The starting design is a helical minibinder of 86 residues that rests against a bacterial thioesterase through its third and fourth helices and the loop between them.

Target sequence: MSQKSYEYHLTVPASAIDVLNHVNNVVYLDWVQIAASKHWNHVTRDYFKDEDPAEERLGINKMAWVVMDHHIKYHGQAFKDDEIVVTTTVVQISGATSQRHTTIKRKGEEKVLVSTVTNWCLLKMPQGRPMRVPVEVLELF

Starting binder sequence: GLGEENETEEERKVEAQIPRVFMERQFQMARQGGNIMELFKEAIKKQTPAARAYLREILEFLVNDPDTPAEQRKRYAEQLAAVKAQ

Predicted starting complex, target first:
């Protein structure tokens, strides 16, 4: 079973709405990053906490992804109380980098409201220096 | 400072602390799903020598790795040249 994709579901809160009565464009980027982080946390879930020897071996808690850039396209708008599905997909991992494609839709609808491409770089913590993605991490996807 | 090599003691202390504080916030944000690049962008906007050096280190690593995808590596090389031209 592929773990390359992940769905993040939310209801649009009032706090996301701007003065024009729709979701502020910056909020969509927040959702994109939240979905990516939830996906990472999900695929690494068995490797966190004190009792996980695999976490110590891989050093997962010593890794952090930093965004290098986002390319975002706005195709439609979301409104307060919409049920939103954010689907994030890892499409490439190479060297120290990964690329994600993300779509944002209303639940049950085929129309894509927002689409993004995000490029990430893996850092080794706590030093924060770039590191190549280990094969063990590649295997989590 | 008067040059990258002629820092005051207080500038040196600030620069020495930037990586530690920056890394701790990066770790917290990574675990919580926050936007780590917002922290990088904020540091870069301040144009400190430490922030520029850190960005340069990341860009050099990515540019010199043949497994960095070619289109991305080209963009990073352009950014690296801009950082070095300062």
């Amino acid at each position: 079973m592929s773990q390359k994709s992940y769905e993040y579901h939310l209801t649009v809160p009032a706090s996301a709405i701007d003065v024009l009565n729709h979701v502020n464009n910056v909020v969509y980027l927040d959702w994109v990053q939240i979905a990516a982080s939830k996906h990472w946390n999900h695929v690494t879930r068995d490797y966190f906490k004190d009792e996980d020897p695999a976490e110590e071996r891989l050093g997962i808690n010593k890794m952090a992804w930093v965004v290098m850039d986002h390319h975002i396209k706005y195709h439609g708008q979301a409104f307060k109380d919409d049920e939103i599905v954010v689907t994030t997909t890892v499409v490439q991992i190479s060297g120290a980098t990964s690329q994600r494609h993300t779509t944002i839709k209303r639940k049950g609808e085929e129309k894509v409201l927002v689409s993004t491409v995000t490029n990430w770089c893996l850092l080794k913590m706590p030093q924060g220096r770039p590191m190549r993605v280990p094969v063990e991490v590649l295997e989590l996807f | 400072g008067l040059g990258e090599e002629n820092e005051t003691e207080e500038e040196r202390k600030v620069e020495a602390q930037i990586p530690r504080v920056f890394m701790e916030r990066q770790f917290q944000m990574a675990r919580q799903g926050g936007n780590i690049m917002e922290l990088f962008k904020e540091a870069i906007k301040k144009q400190t020598p430490a922030a520029r050096a850190y960005l340069r280190e990341i860009l050099e690593f990515l540019v010199n790795d043949p497994d960095t995808p070619a289109e991305q590596r080209k963009r990073y090389a352009e950014q690296l040249a801009a950082v070095k031209a300062q």

Every structure and every change in binding described here is predicted, and none is measured.

Binder Ile58, Leu62 and Tyr76 gather around target Met68, while binder Phe61 lies against target Ala96 and Pro130 through Arg132. Salt bridges join binder Glu57 to target Arg129, binder Asp65 and Asp67 to target Arg132, and binder Arg75 to target Asp69. Each variant mutates the baseline, the best binder so far, and is compared with it.

The first variant is Q26V+Q32W+L62W. In helix 1, Gln26 grazes target Val66 and Gln32 has no lasting contact; in helix 3, Leu62 sits against target Met68 and Cys121. The variant is predicted to bind far worse, and the baseline stays. No reliable pose emerges. Tryptophan may be too bulky for the leucine's place, though the mutations cannot be judged separately.

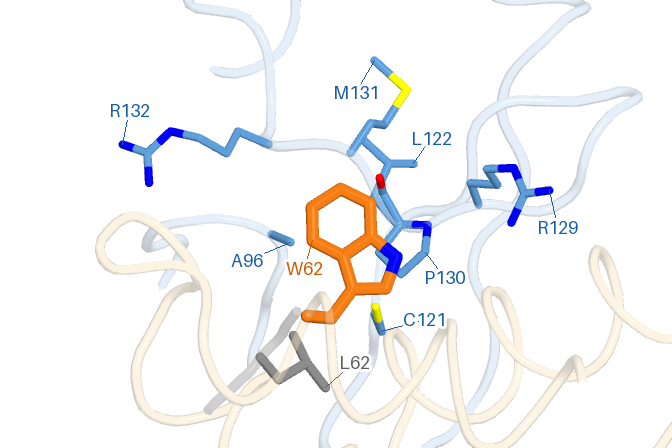
L62W on the earlier pose, with the old side chain gray, the new one orange, and target residues including Ala96, Cys121 and Pro130 blue. Only one of the repeated predictions is pictured each time, with dashes for its possible hydrogen bonds; the text follows the consensus of the predictions, so the two can differ.

M23V+F40I+D67N alters two residues without steady target contacts, Met23 and Phe40, along with loop residue Asp67, which pairs with target Arg132 and hydrogen-bonds through its backbone to target Ser94. A much weaker binder is expected, so the set is dropped. Its placement is uncertain. Losing the charge facing Arg132 could contribute, as could altered packing within the binder.

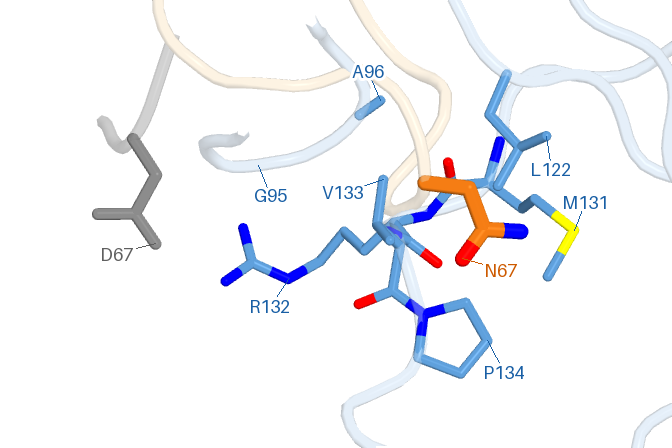
D67N on the earlier pose, near target Gly95, Ala96 and Arg132.

R31E reverses a charge in helix 1, where Arg31 has no regular partner on the target. The mutation is predicted to be tolerated, without a gain, and is not kept. Glu31 finds no partner either, which may explain the indifference, although the binder shifts and its Phe61 leaves target Arg132.

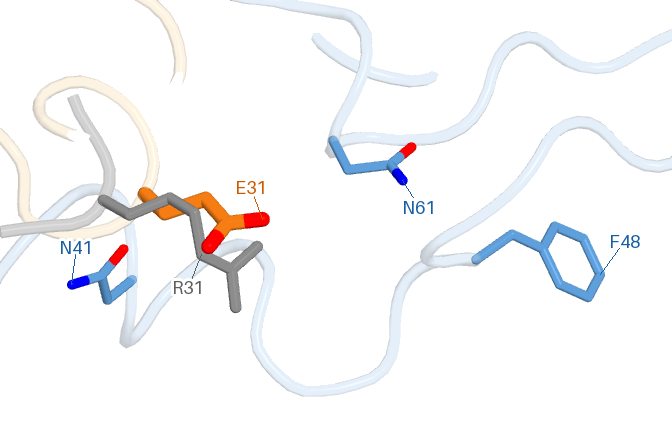
R31E, with target Asn41, Phe48 and Asn61.

E15A trims Glu15, another helix 1 residue without a steady hold on the target. By the model, this variant is about as likely to bind, and the baseline stands. Ala15 is similarly unengaged, and again a shift separates binder Phe61 from target Arg132, suggesting that this contact is dispensable.

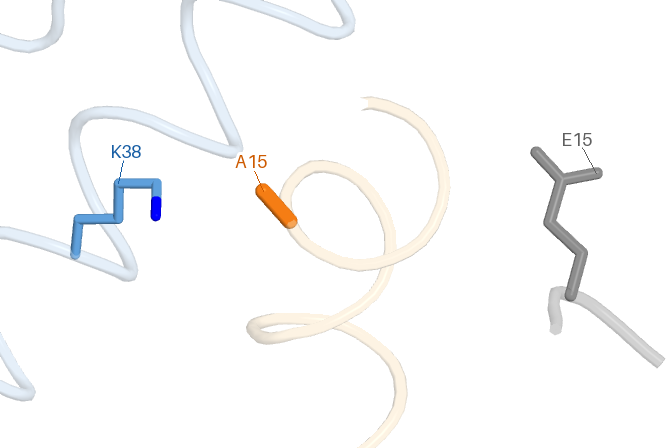
E15A on the variant's pose, with target Lys38.

F27I puts a branched aliphatic side chain in helix 1, where Phe27 brushes target Met125. It is predicted to be severely damaging and is discarded. The binder can no longer be placed with confidence, an effect that so faint an original contact does not explain.

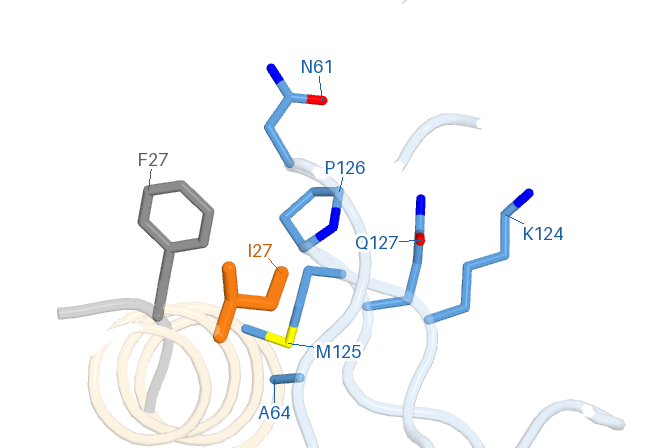
F27I on the earlier pose, near target Met125 and Pro126.

F27E replaces the same ring, lightly touching target Met125, with an acid. This is expected to enhance affinity, and it becomes the baseline. The pose shifts, leaving Glu27 just within reach of target Val26, while binder Glu57 stops packing against target Arg129 but keeps its salt bridge. Since glutamate outperforms both hydrophobic residues, a polar surface here may help helix 1 settle differently.

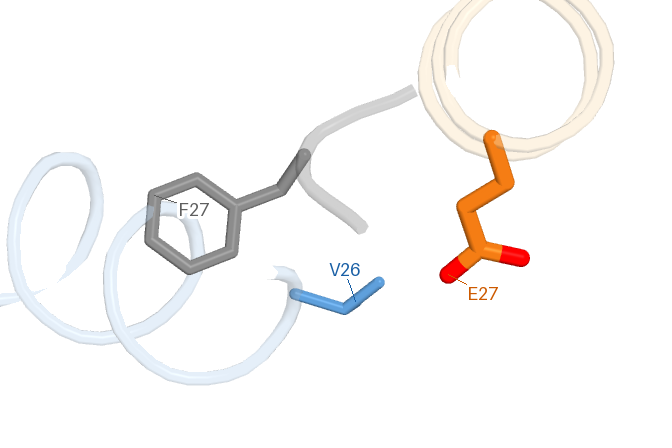
F27E on the variant's pose, with target Val26.

F61G removes the helix 3 ring that covers target Ala96, Pro130 and Met131. The model finds the variant far less likely to bind, and Phe61 is retained. There is no dependable pose. Glycine probably both uncovers a hydrophobic patch and loosens the helix.

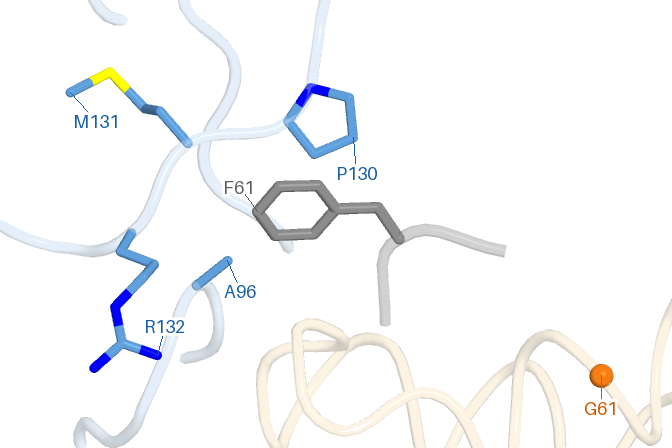
F61G on the earlier pose, with target Ala96, Pro130, Met131 and Arg132.

E57Q neutralizes the helix 3 glutamate that pairs with target Arg129. Predicted binding is worse, so the baseline holds. Gln57 only skims the arginine, and in the shifted pose binder Met23 meets target Pro126. The salt bridge seems useful in this baseline, and the new contact apparently does not make up for it.

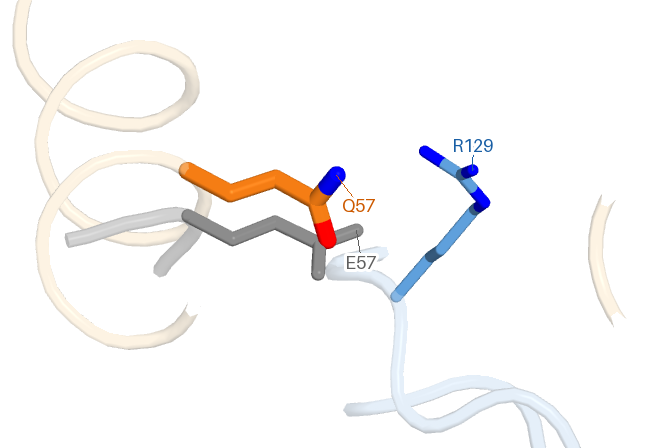
E57Q beside target Arg129.

E4W+R25M changes Glu4, which has no stable contact from the N-terminal loop, and Arg25, which grazes target Met68 from helix 1. The pair is predicted to be advantageous and is carried forward. Trp4 has no steady partner either, and Met25 touches Met68 just as lightly. The benefit may be indirect: the pose moves, bringing binder Ala30 onto target Asn25 and restoring the packing of binder Glu57 against target Arg129.

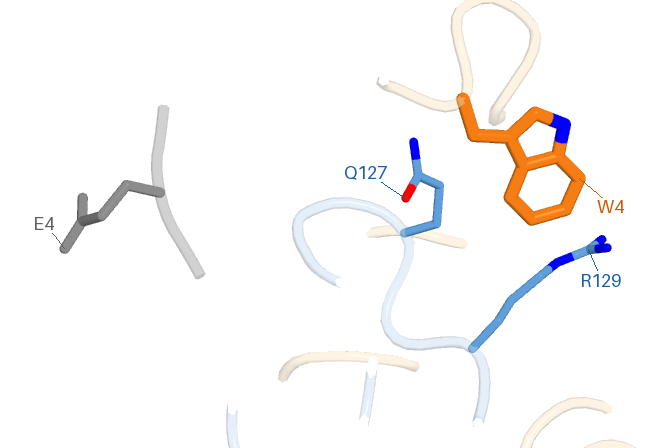
E4W on the variant's pose, with target Gln127 and Arg129.

In E7L+P19Q+E57D, the outgoing residues are loop Glu7, which brushes target Pro126; helix 1 Pro19, without a lasting contact; and Glu57, paired with target Arg129. The variant is expected to be a stronger binder and takes over as baseline. Leu7 lies against target Lys62 and Met125, while Gln19 meets target Val66 and Val67 and hydrogen-bonds to the Val67 backbone. Binder Leu2 also reaches target Ala36, Ser37 and Trp40.

Asp57, however, has no steady contact, and binder Tyr54 and Phe61 lose target Gly128 and Met131, respectively. The new N-terminal contacts plausibly outweigh these losses, but no single mutation can take the credit.

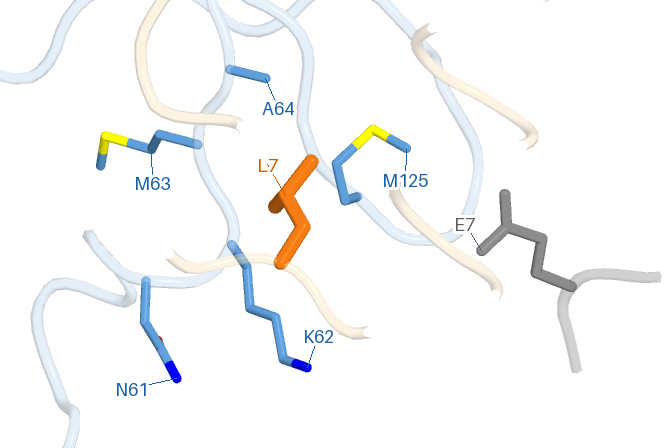
E7L on the variant's pose, near target Lys62 and Met125.

F22W+Q26F enlarges two helix 1 residues: Phe22, against target Val67 and Met68, and Gln26, against target Asp69 and His70. The combination is expected to reduce affinity sharply and is set aside. Trp22 holds no steady contact, Phe26 lands on target Gly128, and binder Asn6, Leu7 and Glu11 lose contacts with target Phe48 or Lys62. One or both rings may fit poorly along the target strand.

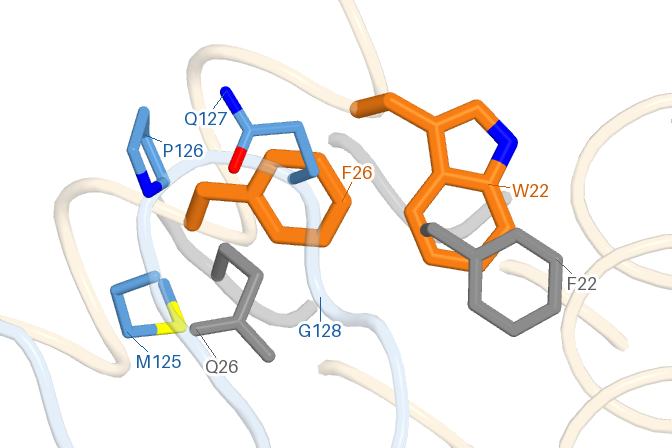
F22W+Q26F on the variant's pose, with target Met125 through Gly128.

L2E+Q19E introduces two acids. Leu2 nestles among target Ala36, Ser37, Trp40, Trp65 and Trp120, with a backbone hydrogen bond to Trp65, and Gln19 holds target Val66 and Val67. Binding is predicted to be much worse, and neither mutation is kept. Glu2 disengages and Glu19 merely grazes target Pro126. As the pose shifts, binder Phe22 and Tyr54 gain contacts while Asn6 and Leu7 lose some. The cost of burying a charge in the leucine's largely nonpolar site is one likely cause.

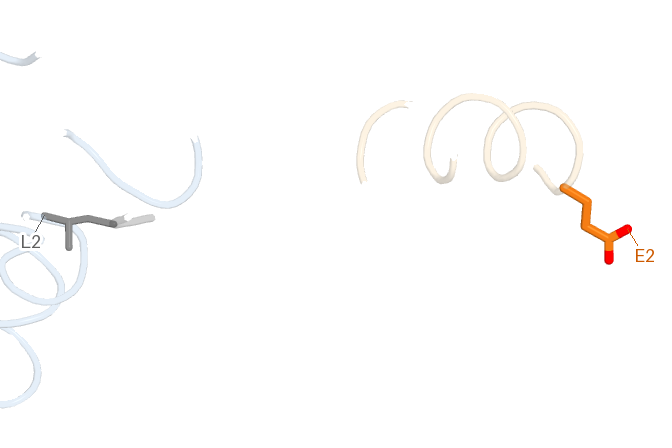
L2E on the variant's pose, with no target residue near enough to draw.

F22V+Q26R+D65Y changes Phe22 and Gln26, which lie along target Val67 through His70, together with the loop's Asp65, which pairs with target Arg132. The set is predicted to be highly damaging, leaving the baseline unchanged. No trustworthy pose is available. Reduced packing at position 22 and a missing salt bridge are possible reasons, and Arg26 may also contribute.

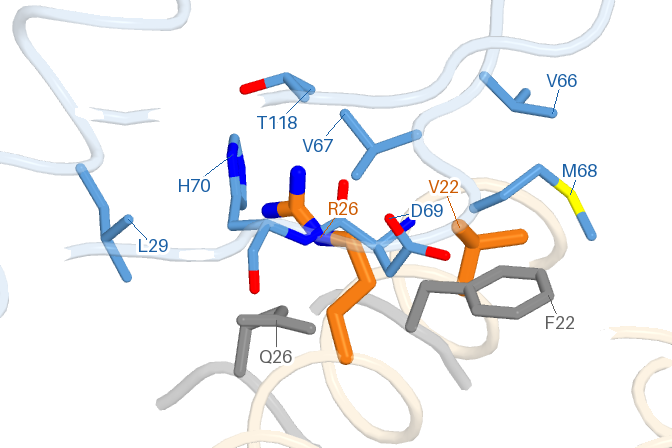
F22V+Q26R on the earlier pose, along target Val66 through His70.

M25P places proline in helix 1, where Met25 makes only glancing contact with target Met68. The variant is more likely to bind, by the model, and is adopted. Pro25 has no steady target contact, but binder Met23 now meets target Val67 and His70 as binder Phe22 gives up Val67. Proline often bends a helix, and here it may turn Met23 toward the strand.

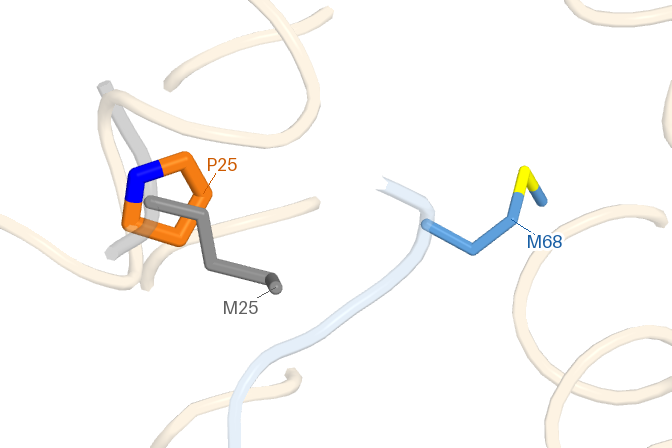
M25P, with target Met68.

W4Y puts a smaller aromatic in place of Trp4, which by now rests on target Phe48 and Met63. Expected affinity is essentially unchanged, and Trp4 stays. Tyr4 makes no lasting contact and binder Leu7 loses target Lys62, so these interactions appear to add little.

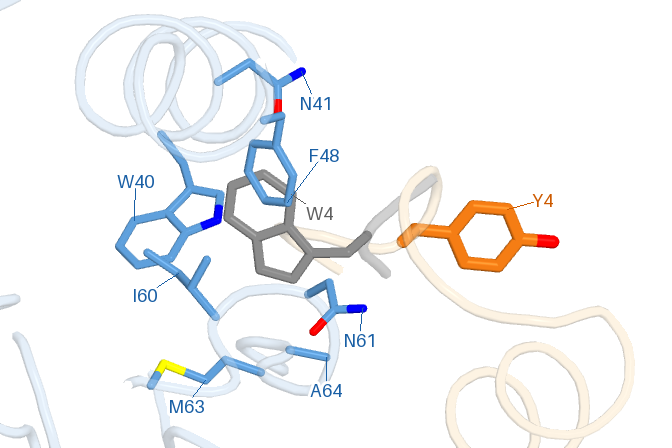
W4Y, near target Phe48 and Met63.

Q19Y+D67F replaces Gln19, bonded to the backbone of target Val67, and Asp67, which engages target Ser94 and Arg132. A weaker binder is expected, and the pair is not retained. Tyr19 only brushes target Gln33; Phe67 keeps the backbone bond to Ser94 and lies against Arg132 without a salt bridge. Binder Trp4 gains target Ala64 through Val66, but binder Gln26, Ala30 and Ile58 each lose a contact. The added packing probably fails to repay the lost polar interactions.

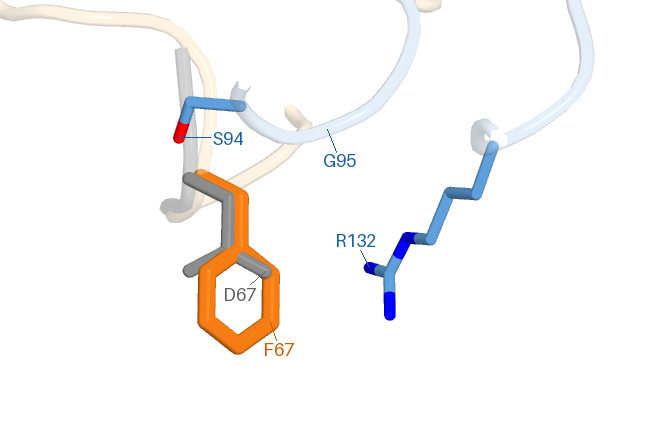
D67F, with target Ser94, Gly95 and Arg132.

L7I+Q19W+Q26I alters Leu7, against target Lys62 and Met125, and the two glutamines that hydrogen-bond to the backbone of target Val67 and His70. The variant is predicted to bind far worse and is dropped. It takes a different pose, with Trp19 on target Pro126 and neither isoleucine steadily engaged. Without the side-chain amides, helix 1 may lose its alignment with the strand.

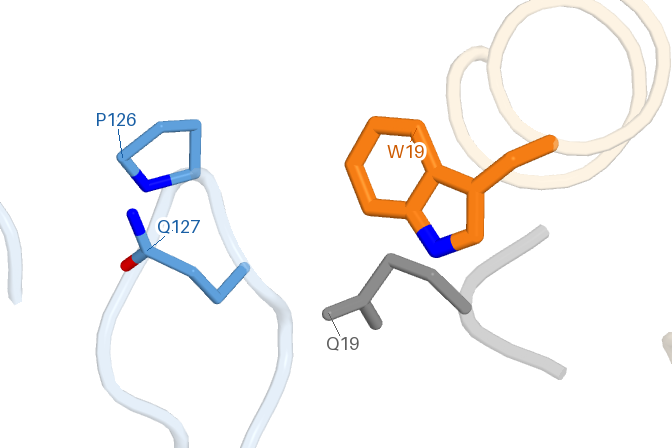
Q19W on the variant's pose, with target Pro126 and Gln127.

E11K reverses the charge of helix 1 Glu11, which forms a salt bridge with target Lys62 and touches target Met125 and Pro126. It is expected to reduce affinity, so Glu11 remains. Lys11 keeps Met125 and Pro126 but loses Lys62, pointing to the charge pair as the likely difference.

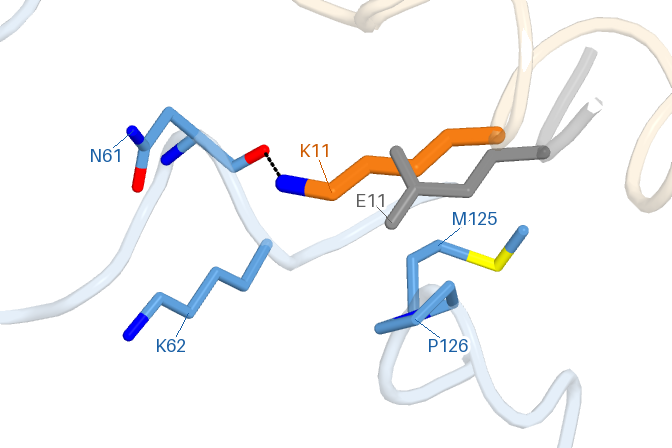
E11K, near target Lys62, Met125 and Pro126.

The best design overall carries E4W+E7L+P19Q+R25P+F27E+E57D. It is predicted to bind far better than the start, and its interface is modelled with confidence.

Final binder sequence: GLGWENLTEEERKVEAQIQRVFMEPQEQMARQGGNIMELFKEAIKKQTPAARAYLRDILEFLVNDPDTPAEQRKRYAEQLAAVKAQ

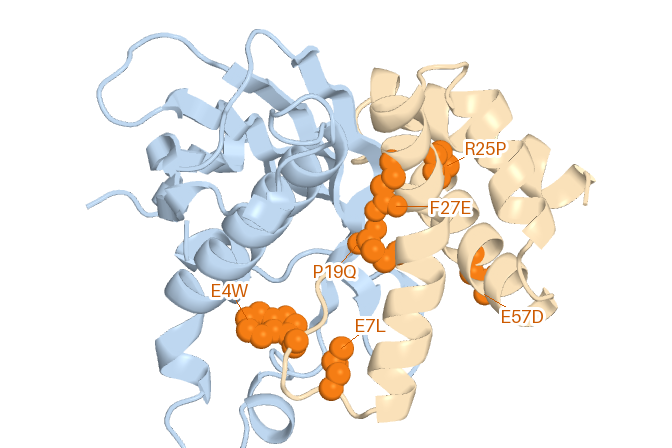
The whole final complex, with the target pale blue, the binder pale orange, and side chains that differ from the start as orange spheres.

Against this target, the predictions favor hydrophobic cover for target Met68, Cys121 and Pro130, supplied by binder Phe22, Ile58, Phe61, Leu62 and Tyr76; only Phe61 is tested alone. They also favor an interface that extends to the binder's N-terminus, with Leu2 near target Ala36 and Trp120 and Leu7 near target Met125. Along the target strand, glutamines at binder positions 19 and 26 accompany hydrogen bonds to the backbone of Val67 and His70. Support for these leucines and glutamines comes from combined mutations.

Acids are favored opposite the target's basic residues, most clearly binder Glu11 at target Lys62 and more tentatively Asp65 and Asp67 at target Arg132. The bridge to target Arg129 appears useful but can be given up when other contacts form. Glu27 and Pro25 are preferred in the binder despite little direct contact, while position 4 accepts tryptophan or tyrosine. The predictions argue against glycine at 61, isoleucine at 27 and lysine at 11 and, less certainly, against acids at 2 and 19 or larger aromatic side chains at 19, 22, 26 and 62.